Fitting a nanobody to a Paenibacillus GNAT protein

A tyrosine juts from the start of a helix in our target, a GNAT family protein from Paenibacillus, offering a broad ring and a hydroxyl group to anything that approaches. Here a nanobody lies along that helix, and each variant is compared with the incumbent, the best design so far. All structures and changes in binding are computed, not measured.

Target sequence: MIQAKGRGYGTTTLKLLVHWAFNHKDTHRLWLDVKDYNVRAQHIYEAPGFKLEGTLRDCIRTEGGFESMTIMSMLREEYKGNDSM

Starting nanobody: QVQLQESGGGLVQAGGSLRLSCTTSGLTSNDYILSWFRQAPGEEREFVGAILRSDGLTDYADSVKGRFTISRDNAKNTFYLQMNSLKTEDTAVYYCAARKIRAGFSLDDIDYWGQGTQVTVSS

Co-folded model of the target and the binder:
């Protein structure tokens, strides 16, 4: 569970990160992983256009077992090119 | 080791202005998101705004937009919160924060927090 630190922090962080990646790096593909149970974060990523690529099953060993990660990505041609997201 | 320290807090009348500073040490690159948060008594910590260390792009919470401005001076390893048109509702402990930008991230991750500085806005 991702715990937000006040209204708009998650959205602001994503906006600034996408801007950083596509305006200050020669980046074609920006990707991220998120715990498969963290549905709230996945919805936040979908809004600006990140697309689901898949789930890495049991890819993290923990003391209590295993956890899976969902992979989402955005390509440069999908980036709108402004900060109004 | 990264350390953040706020300064500039104090008592100010409603309608007044105050400028907070956050001095940073140990930041080894410009690939950070630098943020301000605040916490009033009995409330959860609230996001105020953020700045990209690399190029100065900012964004703000709706409650402070138009009144607060974040800036940075990378040569001095410092970023600022300029607070104008202060209201009694802005009374809080203000914290600066930093997050390193990296591949694979969580939206909620803050890597480093300052100790906080009190801002009190009197009527």
């Amino acid at each position: 569970m991702i715990q937000a630190k006040g209204r708009g922090y998650g959205t602001t962080t994503l906006k600034l990160l996408v801007h950083w990646a596509f305006n200050h790096k020669d980046t074609h593909r920006l990707w991220l992983d998120v715990k498969d149970y963290n549905v709230r974060a996945q919805h936040i990523y979908e809004a600006p256009g990140f697309k689901l690529e898949g789930t890495l099953r049991d890819c993290i060993r923990t003391e209590g077992g295993f956890e899976s990660m969902t992979i989402m990505s955005m390509l440069r041609e999908e980036y709108k090119g402004n900060d109004s997201m | 080791q990264v350390q953040l320290q706020e300064s500039g807090g104090g008592l100010v009348q409603a309608g007044g202005s105050l400028r907070l500073s956050c001095t940073t040490s140990g930041l080894t690159s410009n690939d950070y998101i630098l943020s301000w948060f605040r916490q009033a008594p009995g409330e959860e910590r609230e996001f105020v705004g953020a700045i990209l260390r690399s190029d100065g792009l900012t964004d703000y919470a709706d409650s402070v937009k138009g009144r607060f401005t974040i800036s940075r001076d990378n040569a001095k390893n410092t970023f600022y919160l300029q607070m104008n048109s202060l209201k009694t509702e802005d009374t809080a402990v203000y914290y600066c924060a930093a997050r390193k930008i990296r591949a694979g991230f969580s939206l909620d991750d803050i890597d480093y927090w300052g100790q906080g500085t009190q801002v009190t806005v009197s009527s």

Numbering runs sequentially along each chain rather than following an antibody scheme.

The first variant combines Leu52Arg and Asp55Gly in the binder's CDR2 loop with Ala103Ser and Gly104Ser in CDR3. Leu52 rests against target His19 and Trp20, Asp55 hydrogen-bonds to target His19 and His24, and the CDR3 pair makes little contact. Once these substitutions are made, the predicted interaction is severely undermined. No reliable pose emerges, but losing both a hydrophobic contact and the histidine bonds is a plausible cause.

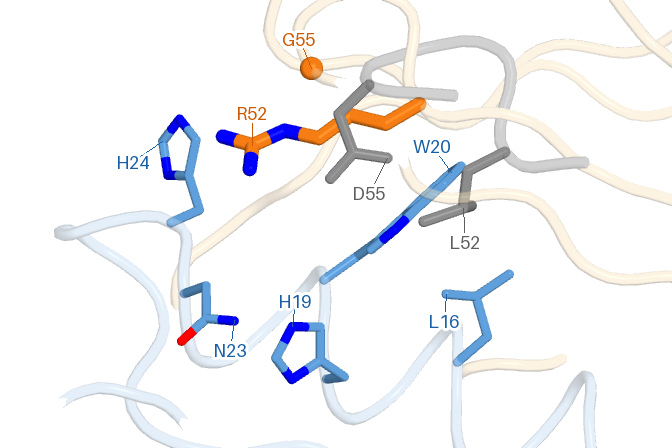
Leu52Arg and Asp55Gly near target His19, Trp20 and His24, with old side chains gray, new ones orange and target residues blue. Throughout, dashed lines are the polar contacts of just the one model drawn; the discussion ignores those that don't recur across predictions.

Next come Ala50Met in CDR2 and Arg99Lys, Ser106Gly and Asp109Arg in CDR3. Ala50 and Arg99 graze the helix, Ser106 has no lasting contact, and Asp109 makes a backbone hydrogen bond to target Tyr9. This variant's computed binding is weaker than the incumbent's. Its placement is uncertain, leaving the cause open.

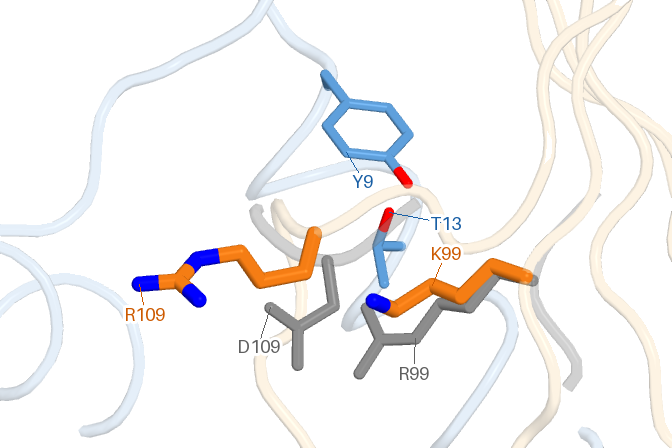
Asp109Arg and Arg99Lys, laid onto the earlier pose, near target Tyr9 and Thr13.

Asp55Leu, on its own, replaces the aspartate bonded to target His19 and His24. In this binder, the substitution reduces predicted binding. There is no dependable pose to inspect, but leucine is similar in size and its side chain cannot hydrogen-bond, so the histidines probably prefer a polar partner.

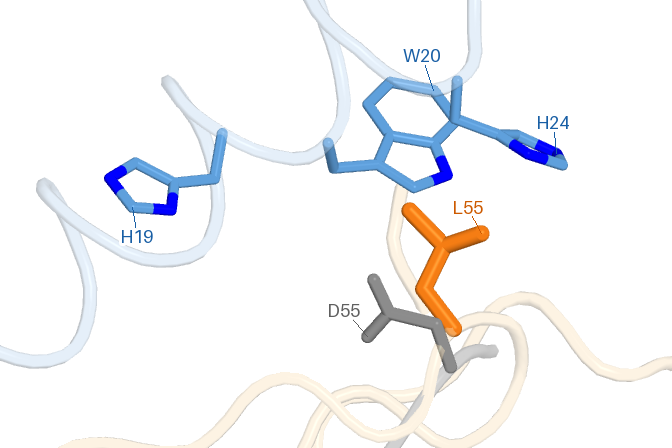
Asp55Leu beside target His19, Trp20 and His24.

Asp59Trp in CDR2 arrives with Ala103Gly, Leu107Pro and Asp108Ser in CDR3. Asp59 hydrogen-bonds to target Thr12 and forms a salt bridge with Lys15, while Leu107 nestles against target Thr13, Leu14 and Tyr45. The other two hardly engage. Introducing this set sharply lowers predicted affinity. No clear pose results, though the lost salt bridge and proline's constraint on the loop could both contribute.

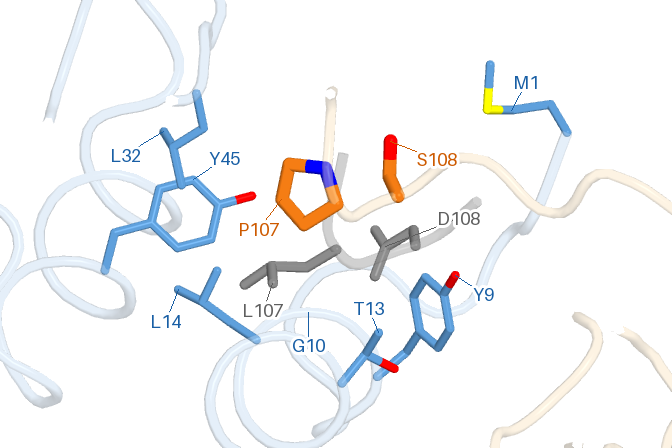
Leu107Pro and Asp108Ser near target Tyr9, Thr13, Leu14 and Tyr45.

Arg53Leu and Ser54Ile in CDR2 come with Ser106Asn. Of the old residues, only Ser54 reaches the target, brushing Trp20. After these substitutions, the binder is expected to bind tighter, and all three carry forward. Ile54 now leans on target His24, Asn106 skims target Asp33, and Leu53 has no stable partner. The added packing at position 54 may explain the gain, even as binder Leu52 leaves target His19, but it is not tested alone.

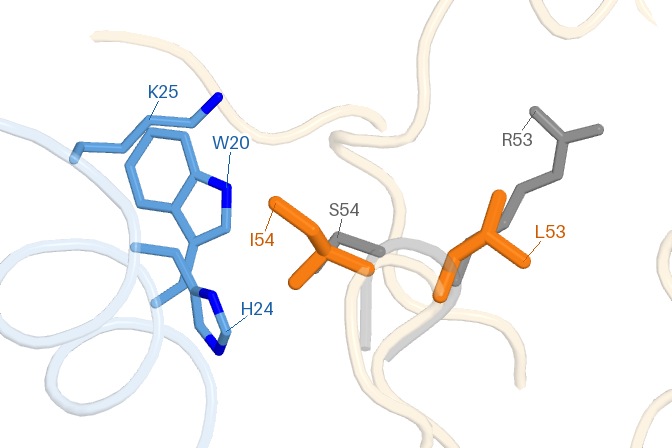
Ser54Ile and Arg53Leu near target Trp20, His24 and Lys25.

Another variant joins Ile54Met, Leu57Phe and Asp108Gln. Ile54 touches target His24, Leu57 in CDR2 covers target Leu16 and His19, and Asp108 grazes target Ala4, Tyr9 and Gly10. Predicted affinity goes down. Met54 adds target Trp20, Phe57 keeps the same partners, and Gln108 forms a backbone hydrogen bond with target Ala4, so the contacts do not explain the loss.

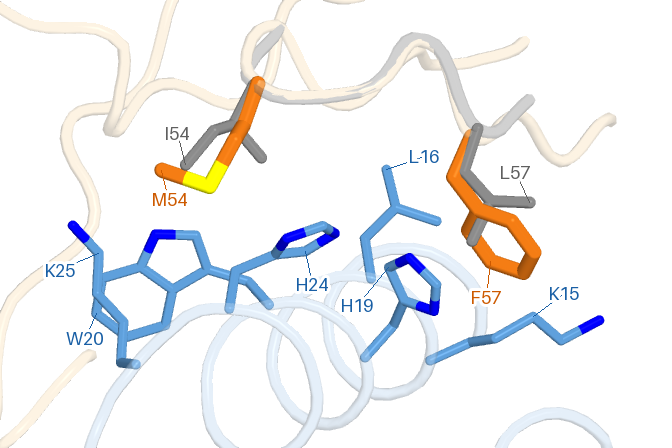
Leu57Phe and Ile54Met near target Leu16, His19, Trp20 and His24.

Thr58Ser in CDR2 accompanies Lys100Gln, Ala103Arg and Phe105Trp in CDR3. The first two positions have no regular contact, while Ala103 now meets target Trp31 and Phe105 lies on target Thr13 and Leu17. Once these changes are made, the modelled interaction is strengthened, giving a new incumbent. Trp105 keeps both partners and reaches target Leu32, whereas Arg103 only brushes Trp31. Binder Leu107 gains target Gly10 and Ala41, and Asp59 loses target Thr12. The larger ring may fill a hydrophobic recess better, although the credit belongs to the whole set.

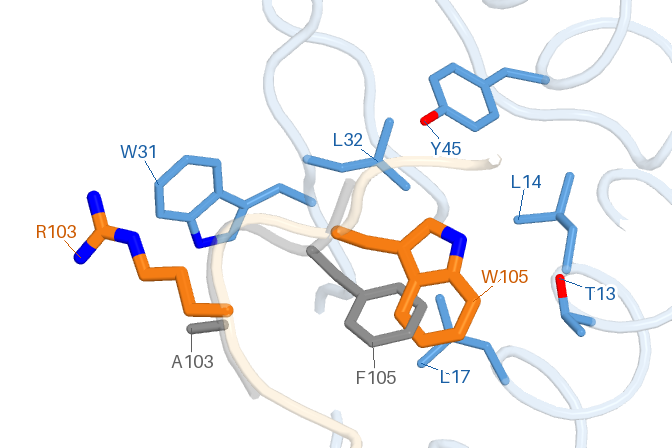
Phe105Trp and Ala103Arg near target Thr13, Leu17, Trp31 and Leu32.

Leu52Arg, Leu57Glu and Leu107Ile replace three leucines. On the target, Leu52 touches Trp20, Leu57 touches Leu16, His19 and Met85, and Leu107 sits among Gly10, Ala41, Ile44 and Tyr45. This variant's predicted binding is far weaker than the incumbent's. The nanobody adopts a different pose, with Arg52 and Glu57 at target Trp20 and Ile107 against target Leu17, Val18, Leu32 and Phe50. Two new charges on a largely nonpolar patch may disfavor the original fit.

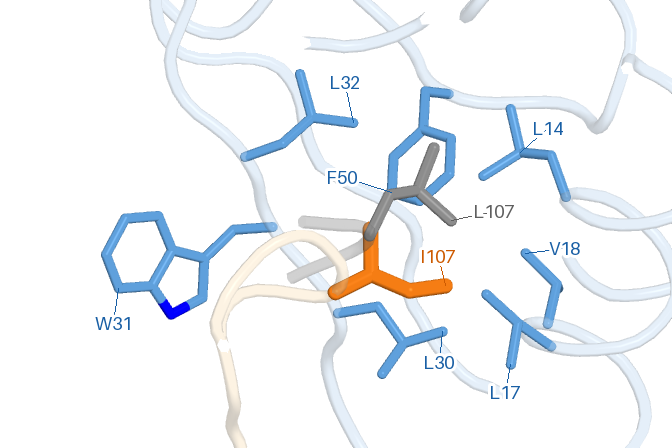
Leu107Ile near target Leu17, Val18, Leu32 and Phe50, with the old binder laid onto the new pose.

Ile110Val trims one carbon from a CDR3 side chain that rests on target Tyr9. In this binder, the substitution boosts predicted binding and is kept. Val110 still meets the ring, and framework Glu46 gains contact with target Lys5. Perhaps the smaller residue lets the framework settle closer to that target loop.

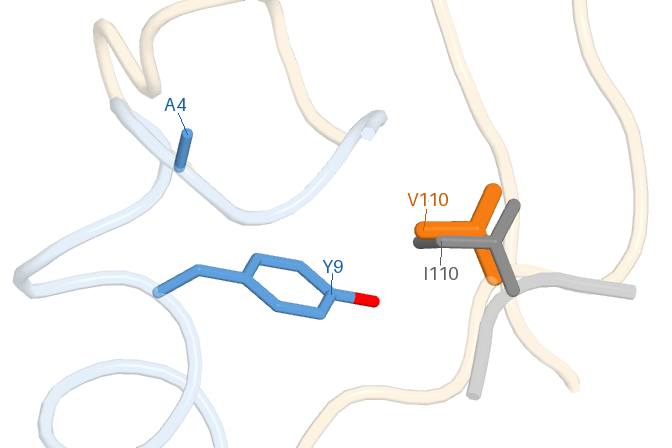
Ile110Val beside target Ala4 and Tyr9.

Ser35Ile in CDR1 is combined with Leu57Asp, Arg99Tyr and Val110Met. Ser35 and Arg99 skim target Tyr9, Val110 presses against it, and Leu57 covers target Leu16 and His19. Introducing these substitutions greatly lowers computed affinity. Asp57 and Met110 retain their neighbors and Tyr99 reaches target Leu17, but binder Trp105 and Leu107 lose target Leu32 and Ala41, respectively. A charge against Leu16 and crowding around Tyr9 are both possible causes.

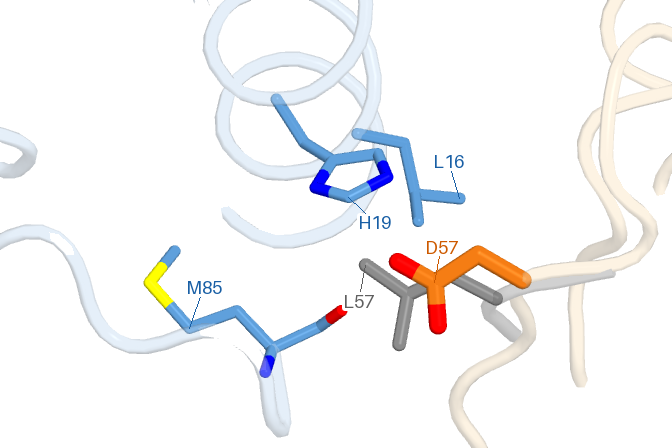
Leu57Asp near target Leu16, His19 and Met85.

Ile54Ser, Leu57Tyr and Arg99Gln alter, in turn, the contact with target His24, the cover over Leu16 and His19, and a light touch on Tyr9 and Thr13. Predicted affinity falls steeply. Tyr57 keeps its partners and Gln99 hydrogen-bonds to target Tyr9, but Ser54 scarcely reaches His24. The incumbent's backbone hydrogen bonds from framework Arg45 and Phe47 to target Lys5 also disappear, and these losses may outweigh the new bond.

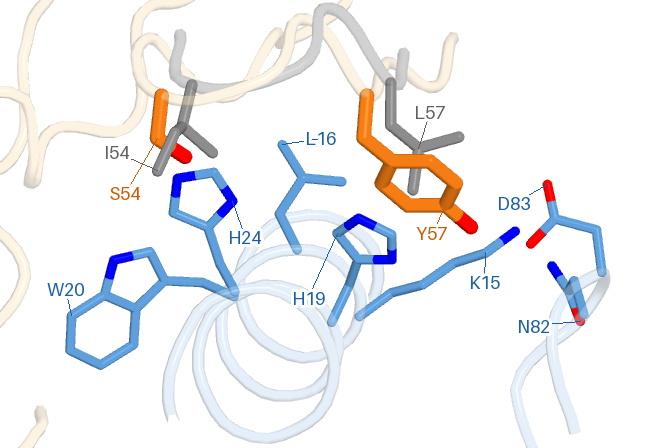
Leu57Tyr and Ile54Ser near target Leu16, His19, Trp20 and His24.

Val110Leu changes only the valine lying on target Tyr9. After this substitution, the binder is expected to bind more loosely. Leu110 finds no lasting contact, the framework's backbone bonds to target Lys5 vanish, and binder Arg99 approaches that lysine's like charge. Since isoleucine holds the ring and its isomer leucine does not, branching near the backbone seems to matter as well as size.

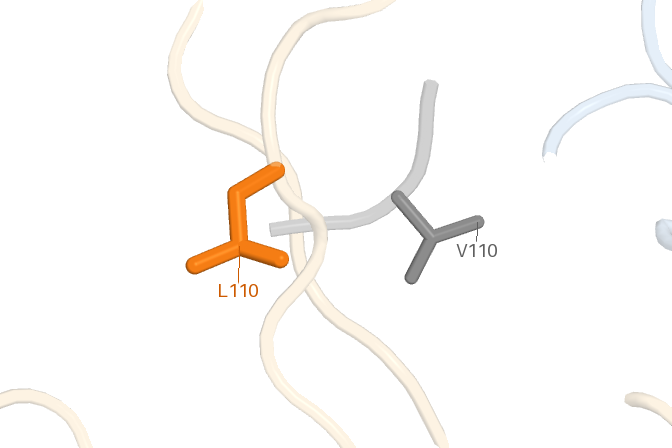
Val110Leu, with the old binder laid onto the new pose.

Ile54Arg, Asp55Ser and Leu57Pro rework the CDR2 stretch that touches target Leu16, His19 and His24. Once they are made, the predicted interaction is badly undermined. Ser55 still bonds to target His24 but not His19, Arg54 has no stable partner, and Pro57 keeps leucine's neighbors. Binder Asp31 also loses its salt bridge to target Lys25, suggesting a looser hold on this end of the helix.

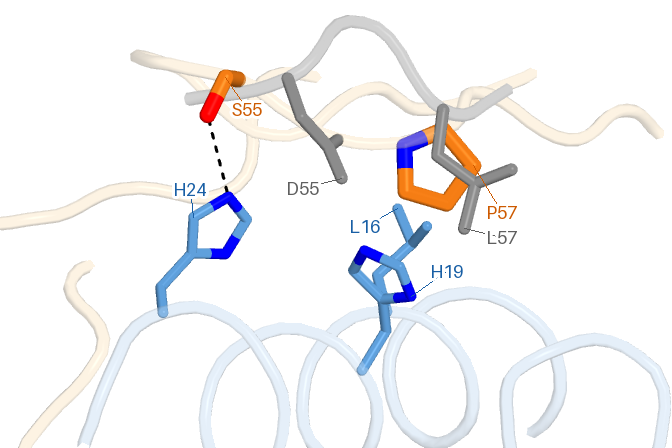
Leu57Pro and Asp55Ser near target Leu16, His19 and His24.

Asp31Arg in CDR1 comes with Ile54Ser, Arg103Gly and Trp105Val. On the target, Asp31 bonds to Trp20 and Lys25, Ile54 meets His24, Arg103 brushes Trp31, and Trp105 spans Thr13, Leu17 and Leu32. This variant's modelled binding is much weaker than the incumbent's. Arg31 touches Trp20 without either polar bond, Ser54 makes only glancing contact, and Gly103 and Val105 make none that lasts. The reversed charge and the missing ring probably both hurt.

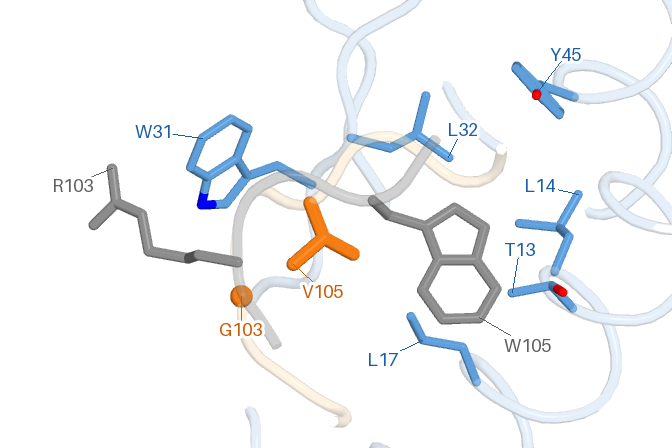
Trp105Val and Arg103Gly near target Thr13, Leu17, Trp31 and Leu32.

Arg99Tyr, Asn106Val and Leu107Tyr all fall in CDR3. Of the old residues, only Leu107 is well engaged, among target Gly10, Ala41, Ile44 and Tyr45. In this binder, the trio strongly reduces predicted binding. Tyr99 merely grazes target Tyr9, neither Val106 nor Tyr107 holds a contact, and the framework loses its backbone bonds to target Lys5. Tyrosine may be too bulky for the leucine's pocket.

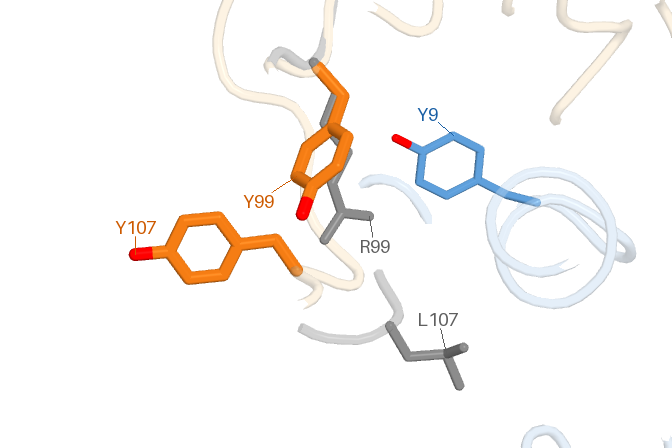
Leu107Tyr and Arg99Tyr with target Tyr9, the old binder laid onto the new pose.

Asp31Val, Ala50Val and Ile54Leu replace the partner of target Trp20 and Lys25, a small residue near target Thr12 and Leu16, and a contact with target His24. Introducing them lowers predicted affinity by a wide margin. The pose shifts: Val31 disengages, Val50 only skims the helix, and Leu54 moves to target Trp20. Losing the aspartate's bonds is one likely contributor.

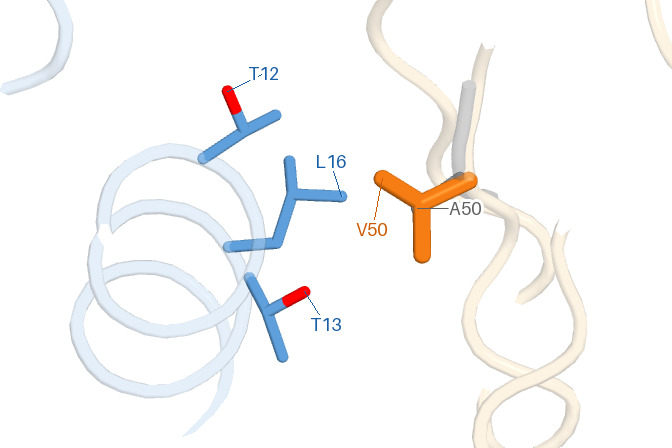
Ala50Val near target Thr12, Thr13 and Leu16.

The best design overall carries Arg53Leu, Ser54Ile, Thr58Ser, Lys100Gln, Ala103Arg, Phe105Trp, Ser106Asn and Ile110Val. It is predicted to bind far better than the starting nanobody, with a confidently modelled interface.

Final sequence: QVQLQESGGGLVQAGGSLRLSCTTSGLTSNDYILSWFRQAPGEEREFVGAILLIDGLSDYADSVKGRFTISRDNAKNTFYLQMNSLKTEDTAVYYCAARQIRRGWNLDDVDYWGQGTQVTVSS

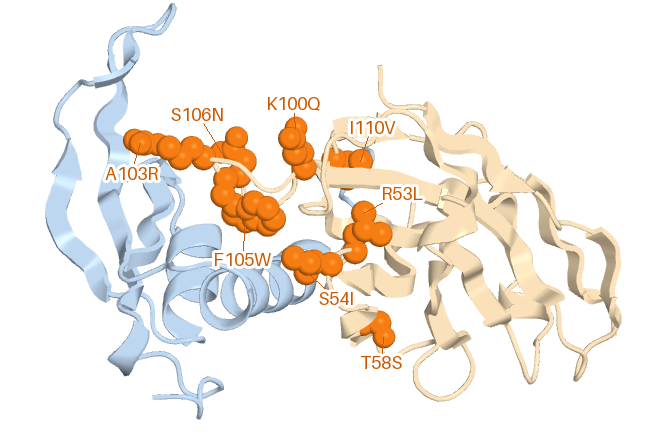
The final complex, with the target pale blue, the binder pale orange and side chains that differ from the start as orange spheres.

The predictions favor a closely fitted hydrophobic surface with polar anchors at its edges. In CDR3, that means compact valine at 110 against target Tyr9, tryptophan at 105 reaching target Leu17 and Leu32, and leucine at 107 beside target Ala41 and Tyr45. In CDR2, leucines at 52 and 57 cover target Leu16, His19 and Trp20, while isoleucine at 54 meets target His24. The anchors are binder Asp55 at the two histidines, Asp31 at target Trp20 and Lys25, Asp59 and Asp108 at target Lys15 and Arg40, and the framework backbone at target Lys5.

The predictions disfavor leucine at 55 or 110, the only positions tested alone. Less certainly, because these changes come in groups, they argue against charges at 52 or 57, aromatic rings at 57 or 107, a small residue at 105, and replacing the other anchoring aspartates.